Changing an antibody Fv against an RNA-binding S4 domain protein

The target was an RNA-binding S4 domain protein from Eubacteriales: MAEPIEIQTPFIKLEQLLKLAGAFPTGGGCKEAIQSGQVQVNGAVCLLRGKKLHPGDQVTCGGHIWQVITP

The starting Fv, numbered sequentially along each chain, was: VH: EVQLVESGGGLVQPGGSLRLSCAASGYTLSYRWFHWVRQAPGKGLEWIGGIRSSSGDTIFSPKFKGRFTISADTSKNTAYLQMNSLRAEDTAVYYCARQAGFFSLGYWGQGTLVTVSS VL: DIQMTQSPSSLSASVGDRVTITCRASSSLSSNVLHWYQQKPGKAPKLLIYSASRLQSGVPSRFSGSRSGTDFTLTISSLQPEDFATYYCQQSDKGITFGQGTKVEIK

Modelled complex:
């Protein structure tokens, strides 16, 4: 089951989503996880911290799934 | 509304052990980081460590690694701090806090007092 | 670990004063993961400002935060009676570290 993450903007960058969702205990973990290939966007590994995510996109990391949604 | 309530504090002798609980309501613990922070009387805030209960992953301040452990029971929406080999300097109010956006500590319990004294 | 040094340790001010508190990181934070808290005696800390400059919901607009390099500043534009408290900064870049606190007292 994907956890819904509501955004108030047209998109959110991948690193910002992980920060908003609290995917890691501190900020250093987000950059490292993305750049080491631990994060997937819509089923594909994404190395781009600035990847734009829109409503409907799914992010997977560490066995967790987040889905970006509108209000 | 997110609410956190600590319990389990009290008087304990040096060398003793104590387990603190933090009961959460208004959200599920399993997908968010949960932290323990203490404050000795008249002193500042000191971070102990945190847990993500969905994965069991923990992070600790180097100062507390080994003596303290953190666990969670998602079926009870409760996080725990196990403290062993307690010393007088561990006397403090112990807070639980839930991580909010950008790794801030956005929600805090009211704290539970632990007094380590002979 | 990143050490956070607050200045001043305490200050006395009057209602209506502009109050500035500084928090310096021992090394550059990789992002603006620096947060400010207010704590009144016998109470838990309350989040005021997160990510250096973002105002937490329900916090009055007289509170603001900014960053210049490794220096982070909390400003209270016009001090009110309810603002007499101790203020803490906290970084979340590597581990979690609090500054030592700044006590704001009535003059």
């Amino acid at each position: 089951m994907a956890e819904p993450i509501e955004i108030q903007t047209p998109f959110i960058k991948l690193e910002q989503l992980l920060k908003l969702a609290g995917a890691f205990p501190t900020g250093g973990g987000c950059k490292e996880a993305i750049q080491s290939g631990q994060v997937q966007v819509n089923g594909a590994v994404c190395l781009l911290r600035g990847k734009k995510l829109h409503p409907g996109d799914q992010v997977t990391c560490g066995g967790h799934i987040w889905q970006v949604i509108t209000p | 509304e997110v609410q956190l309530v600590e319990s389990g504090g009290g008087l304990v002798q040096p060398g003793g052990s104590l387990r603190l609980s933090c009961a959460a309501s208004g959200y599920t613990l399993s997908y968010r980081w949960f932290h323990w922070v203490r404050q000795a009387p008249g002193k500042g805030l000191e971070w102990i460590g945190g847990i993500r209960s969905s994965s069991g992953d923990t992070i600790f301040s180097p100062k507390f690694k080994g003596r303290f452990t953190i666990s969670a029971d998602t079926s009870k929406n409760t996080a725990y701090l196990q403290m062993n080999s307690l010393r007088a300097e561990d006397t403090a109010v112990y807070y639980c806090a839930r991580q909010a956006g950008f790794f801030s500590l956005g929600y805090w319990g009211q704290g539970t007092l632990v007094t380590v004294s002979s | 670990d990143i050490q956070m040094t607050q200045s001043p340790s305490s200050l006395s001010a009057s209602v209506g004063d502009r109050v500035t508190i500084t928090c310096r990181a021992s090394s550059s934070l990789s992002s603006n993961v620096l947060h400010w808290y207010q704590q009144k005696p016998g109470k838990a800390p309350k989040l005021l400002i997160y990510s250096a400059s973002r105002l937490q919901s329900g916090v009055p607009s007289r509170f603001s935060g900014s960053r210049s390099g490794t220096d982070f500043t909390l400003t209270i534009s016009s001090l009110q009676p309810e603002d007499f408290a101790t203020y803490y900064c906290q970084q979340s870049d590597k581990g979690i570290t609090f500054g030592q606190g700044t006590k704001v007292e009535i003059k």

However plausible they look, all structures and binding effects here were computed rather than measured.

The light-chain S31D/V33D variant was predicted to gain affinity over the starting design, which had no reliable modelled pose. The new CDR-L1 aspartates each formed a salt bridge with Lys19, on a target helix, although Asp31 also sat near the target's like-charged Glu15. Pairing with the lysine probably outweighed that repulsion. The changes came together, so neither could take sole credit, and the variant became the incumbent.

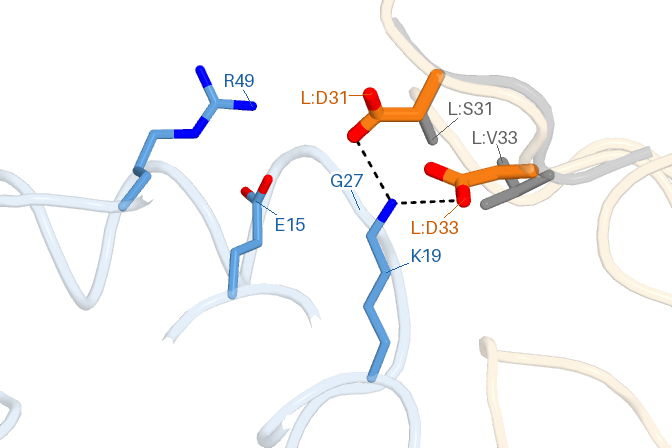
Light-chain S31D/V33D, with old side chains in gray, new ones in orange, and target Glu15, Lys19, Gly27 and Arg49 in blue. Only one of the repeated predictions is pictured each time, with dashes for its possible hydrogen bonds; the text goes by what most predictions agree on, which may be fewer bonds.

In terms of predicted binding, light-chain D93E was a step backward from the incumbent. Asp93, in CDR-L3, had made a backbone-to-backbone hydrogen bond with target Gly28, whereas the longer glutamate only grazed Thr26, Gly27 and Gly28. The CDR-L1 salt bridges disappeared too, suggesting a wider shift that a new bridge from heavy-chain Arg32 to target Glu3 did not repay.

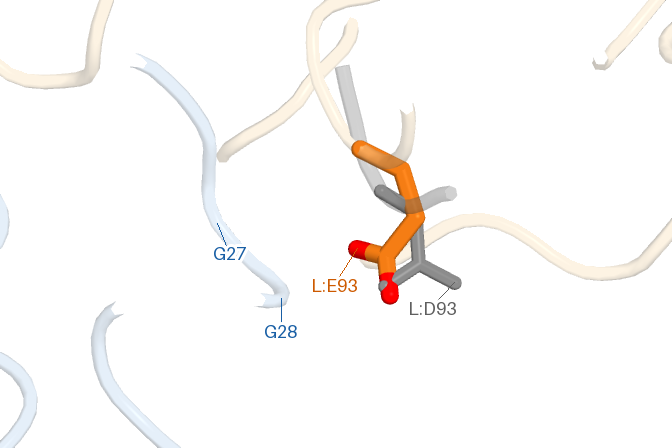
Light-chain D93E beside target Gly27 and Gly28.

Next came light-chain D33I, modelled as a looser binder than the incumbent. The salt bridge to target Lys19 gave way to a faint touch on Gly27. Isoleucine cannot pair with a charged amine, so this single change suggested that Asp33 contributed in its own right.

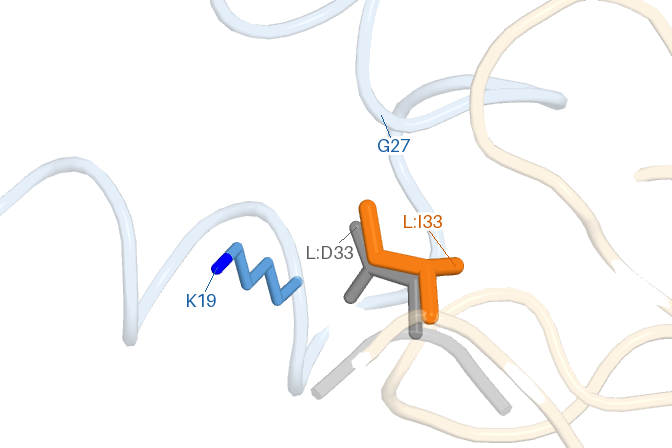
Light-chain D33I with target Lys19 and Gly27.

Heavy-chain Q99N combined with light-chain D93E appeared severely detrimental to predicted binding. Gln99, in CDR-H3, had hydrogen-bonded to the backbone of Phe24 in a target loop, and Asp93 to that of Gly28, but this variant had no dependable pose at all. D93E alone had cost less, so the shorter asparagine probably added damage, perhaps by falling short of Phe24.

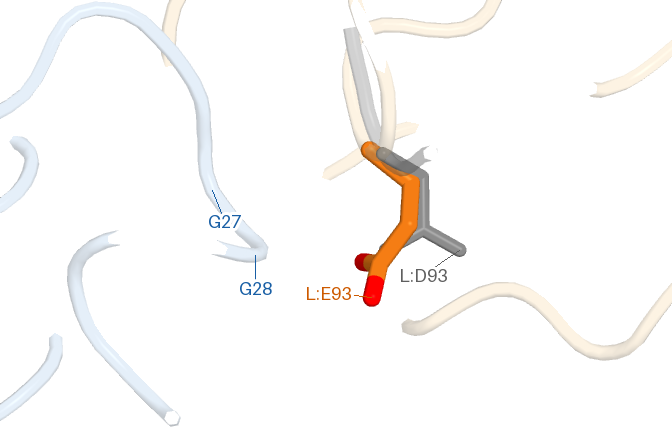
The light-chain D93E change of this pair, with target Gly27 and Gly28.

The heavy-chain L29M/G101P variant roughly kept its predicted affinity. In CDR-H1, Leu29 had only brushed target Glu3, and methionine made no lasting contact. In CDR-H3, Gly101 had skimmed target Lys19 and Leu20, and proline rested against Leu20. That packing brought no net benefit in this pair, and neither change was kept.

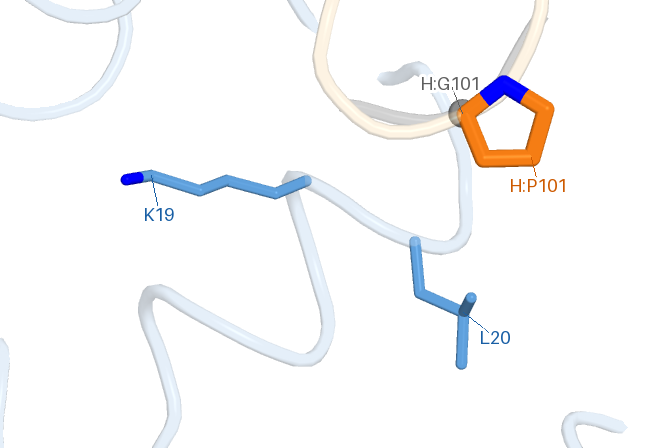
Heavy-chain G101P near target Lys19 and Leu20.

For computed binding, heavy-chain S54N was an improvement over the incumbent. Ser54, in CDR-H2, had lightly touched His64 on a target strand, while asparagine had no persistent contact with the target. The contacts therefore did not explain the gain. The change was carried forward.

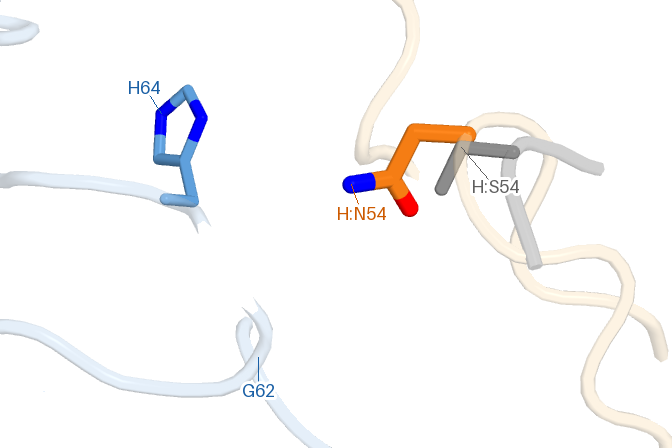
Heavy-chain S54N with target Gly62 and His64.

With heavy-chain F102L, the Fv was predicted to bind much more loosely than the incumbent. Phe102, in CDR-H3, had lain against target Lys19 and Leu20 and made a main-chain hydrogen bond with Lys19. Leucine kept its Lys19 contacts but lost Leu20, and neighboring heavy-chain Phe103 came away from target Cys30. The broad, flat ring apparently fitted this helix in a way a smaller, branched side chain could not.

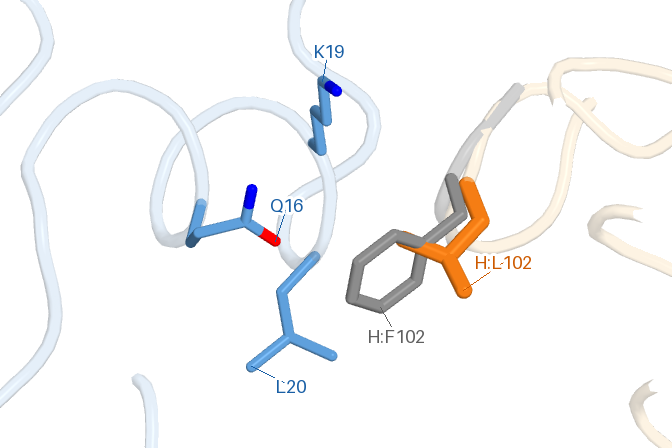
Heavy-chain F102L with target Gln16, Lys19 and Leu20.

Light-chain D31L appeared harmful to modelled binding. Leucine removed the like-charge encounter with target Glu15 and leaned on Gly27, but it gave up the Lys19 salt bridge, and heavy-chain Phe102 lost its packing with target Leu20. The aspartate seemed worth having despite its acidic neighbor.

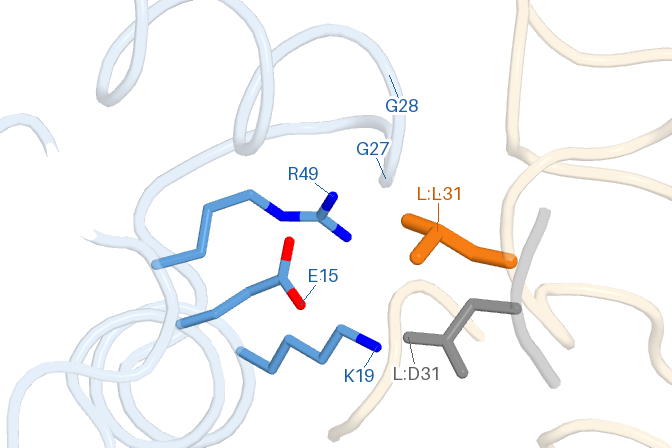
Light-chain D31L among target Glu15, Lys19, Gly27, Gly28 and Arg49.

The heavy-chain G101R variant lost predicted affinity. Arginine settled against target Leu20, which glycine had hardly reached, so the added contact did not account for the result. Proline had also packed there without a loss in its pair, so arginine's length or its positive charge near target Lys19 may have been the problem.

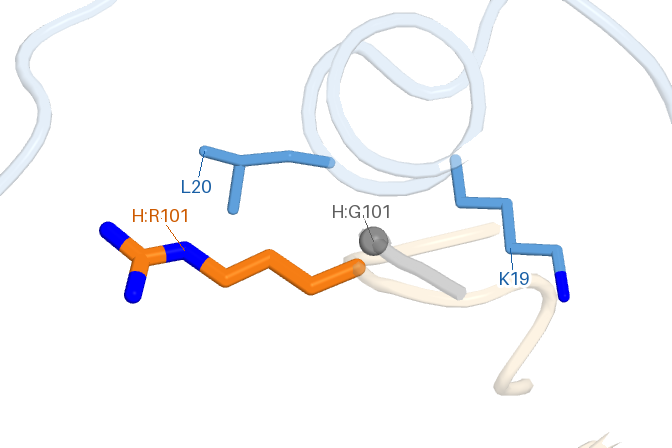
Heavy-chain G101R near target Lys19 and Leu20.

In predicted binding, light-chain S92T/D93N was a setback relative to the incumbent. These CDR-L3 positions kept their backbone hydrogen bonds to target Gly27 and Gly28, respectively. However, the CDR-L1 aspartates lost their salt bridges, and light-chain Asn32 instead hydrogen-bonded to and packed with Lys19. Trading charge pairs for a neutral partner may have caused the drop, though the blame could not be assigned to either change.

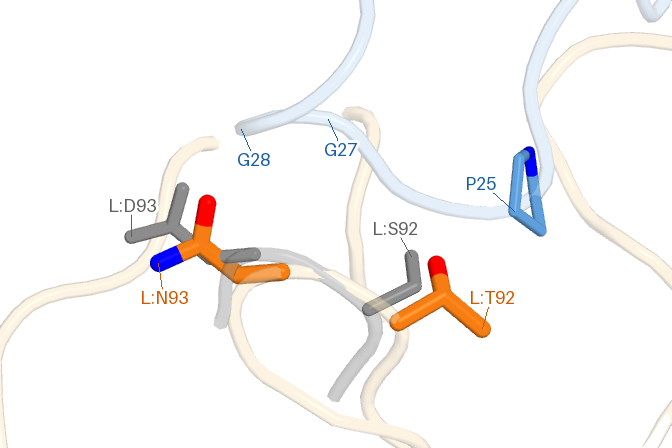
Light-chain S92T/D93N with target Pro25, Gly27 and Gly28.

Heavy-chain Q99M gave a weaker predicted binder than the incumbent. Methionine nestled against target Gly22, Phe24 and Pro25, but it had no amide to replace glutamine's hydrogen bond to the Phe24 backbone. Taken with the earlier asparagine variant, this suggested that the position needed both polarity and reach.

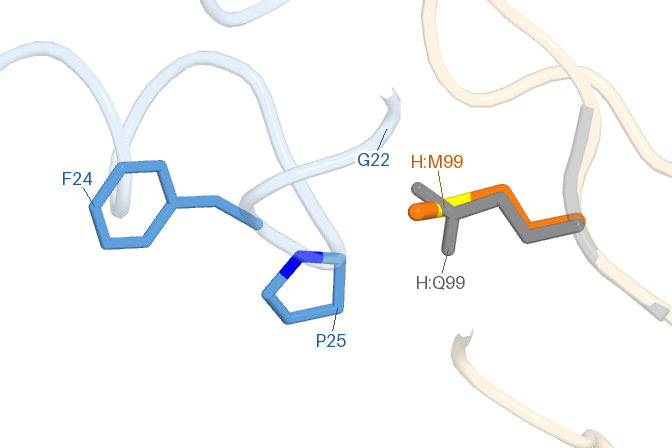
Heavy-chain Q99M with target Gly22, Phe24 and Pro25.

Heavy-chain Y31N appeared unfavorable for computed binding. The CDR-H1 tyrosine had packed against Glu3 and His64 on the target's strands, whereas asparagine made only glancing contact with Glu3, Ala21, Gly22 and Trp66. A short polar side chain probably covered too little of this surface.

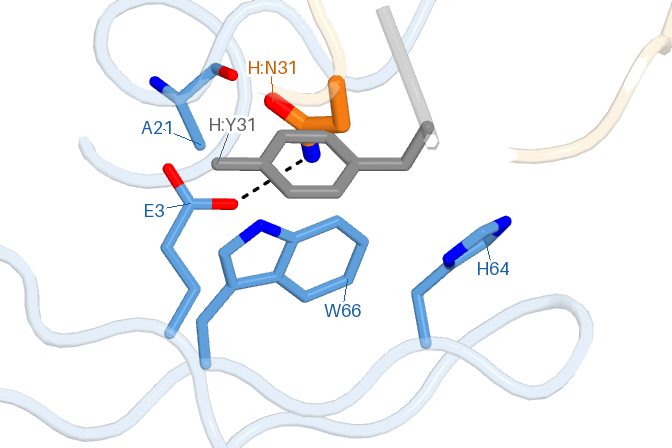
Heavy-chain Y31N with target Glu3, Ala21, His64 and Trp66.

The heavy-chain F102I variant was predicted to lose a great deal of affinity. In place of phenylalanine's hydrogen bond and packing on the target's Lys19 and Leu20 patch, no credible pose remained. As with leucine, hydrophobicity alone seemed insufficient, and branching next to the backbone may have made the fit harder still.

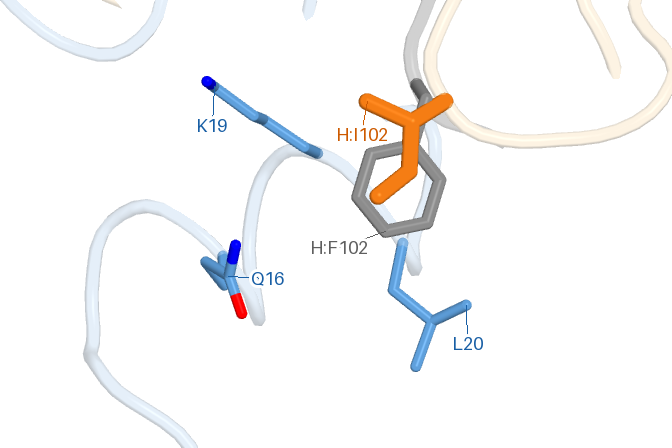
Heavy-chain F102I with target Gln16, Lys19 and Leu20.

Heavy-chain F102S was a step down from the incumbent in predicted binding. Serine lost the hydrogen bond and packing, and scarcely met target Lys19. Light-chain Asp31 switched its salt bridge from Lys19 to target Arg49, and heavy-chain Gln99 picked up contact with target Pro25 as Phe103 lost it. The penalty was milder than with leucine or isoleucine, perhaps because a small residue let the interface resettle.

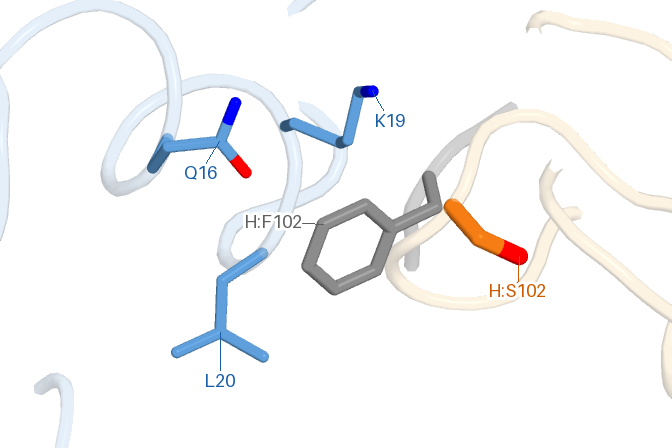
Heavy-chain F102S with target Gln16, Lys19 and Leu20.

Heavy-chain F103L produced a much tighter predicted binder than the incumbent. This CDR-H3 phenylalanine had touched target Lys19, Phe24, Pro25, Thr26, Gly27 and Cys30, while leucine packed only with Lys19 and Thr26. Light-chain Asp31 gained a hydrogen bond to target Gln16, and heavy-chain Trp33 lost one to the backbone of target Ala23. The ring may have been crowding the site, with leucine letting the Fv seat better, though the contacts alone did not establish that. This variant became the incumbent.

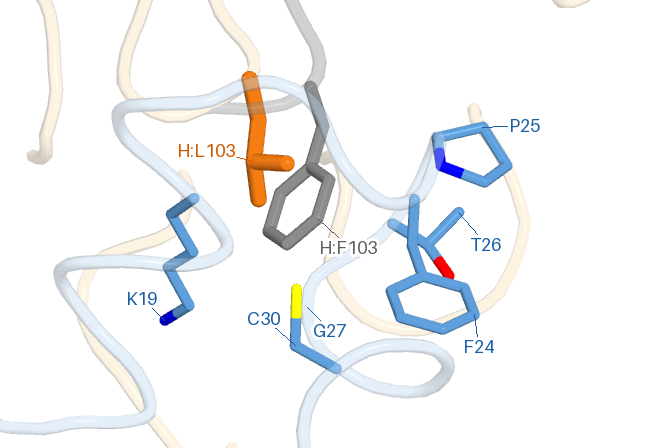
Heavy-chain F103L with target Lys19, Phe24, Pro25, Thr26, Gly27 and Cys30.

Heavy-chain W33I with light-chain D33Q appeared very damaging to predicted binding. In CDR-H1, isoleucine still lay against target Phe24 and Pro25, as the larger tryptophan had, and heavy-chain His35 joined in at Pro25. Glutamine still packed with target Lys19 but could not form the salt bridge. Losing that charge pair fitted the D33I result, but the missing indole could also have mattered, and the effects were not separable.

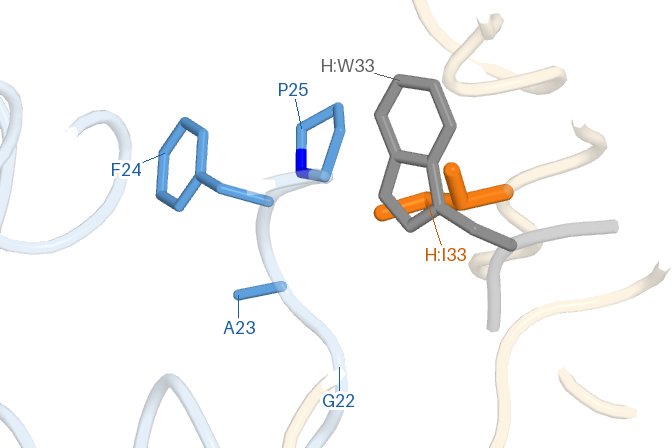
Heavy-chain W33I with target Gly22, Ala23, Phe24 and Pro25.

The heavy-chain D57S variant held about the same predicted affinity. Neither aspartate nor serine at this CDR-H2 position stayed in contact with the target, which fitted a neutral result. Heavy-chain Phe102 gained packing with target Gln16 to no evident advantage, and the incumbent stayed.

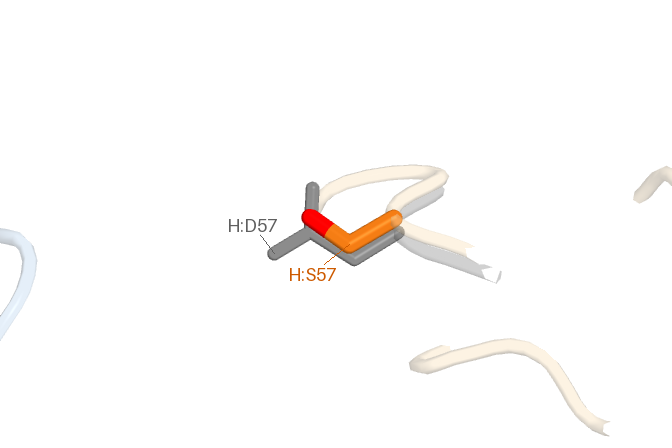
Heavy-chain D57S, with no target residue close enough to be drawn.

For predicted binding, heavy-chain Y31M was neither a clear gain nor a clear loss, and it was not kept. Methionine packed against target His64 as tyrosine had, and heavy-chain Phe102 again picked up target Gln16. Set beside Y31N, which was made on an earlier incumbent, this suggested that a sizeable packing side chain mattered here more than an aromatic ring.

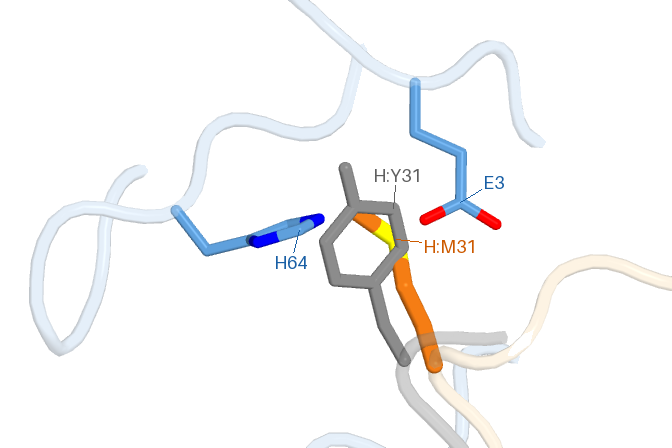
Heavy-chain Y31M with target Glu3 and His64.

The best design overall carried light-chain S31D/V33D and heavy-chain S54N/F103L. It had a confidently modelled interface and was predicted to bind far better than the start.

Its sequence was: VH: EVQLVESGGGLVQPGGSLRLSCAASGYTLSYRWFHWVRQAPGKGLEWIGGIRSNSGDTIFSPKFKGRFTISADTSKNTAYLQMNSLRAEDTAVYYCARQAGFLSLGYWGQGTLVTVSS VL: DIQMTQSPSSLSASVGDRVTITCRASSSLSDNDLHWYQQKPGKAPKLLIYSASRLQSGVPSRFSGSRSGTDFTLTISSLQPEDFATYYCQQSDKGITFGQGTKVEIK

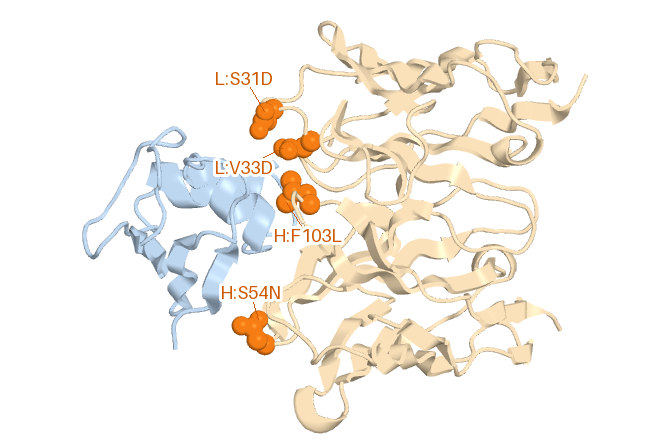
The final complex, with the target in pale blue, the binder in pale orange and the side chains that differ from the start as orange spheres.

The predictions favored a binder built around the target's Lys19. They preferred aspartates at light-chain 31 and 33 for its charge, even with target Glu15 nearby, and phenylalanine at heavy-chain 102 to bond with its backbone and cover Leu20. Next door at heavy-chain 103, they strongly preferred leucine to phenylalanine. Asparagine at heavy-chain 54 was also favored, for no visible reason.

Along the target's Phe24 to Gly28 stretch, the models favored heavy-chain Gln99 and light-chain Ser92 and Asp93 for backbone hydrogen bonds, with heavy-chain Trp33 and Ile59 packing at Pro25. Heavy-chain Arg32 bonded to the target's Leu20 backbone, though neither it nor Ile59 was varied. Target His64 was served about equally by tyrosine or methionine at heavy-chain 31.

The predictions argued against removing the CDR-L1 charges, lengthening light-chain Asp93, replacing heavy-chain Phe102 or Gln99, and placing asparagine at heavy-chain 31 or arginine at heavy-chain 101. Extra packing alone was a poor guide to predicted affinity, especially where it came at the cost of a salt bridge or hydrogen bond.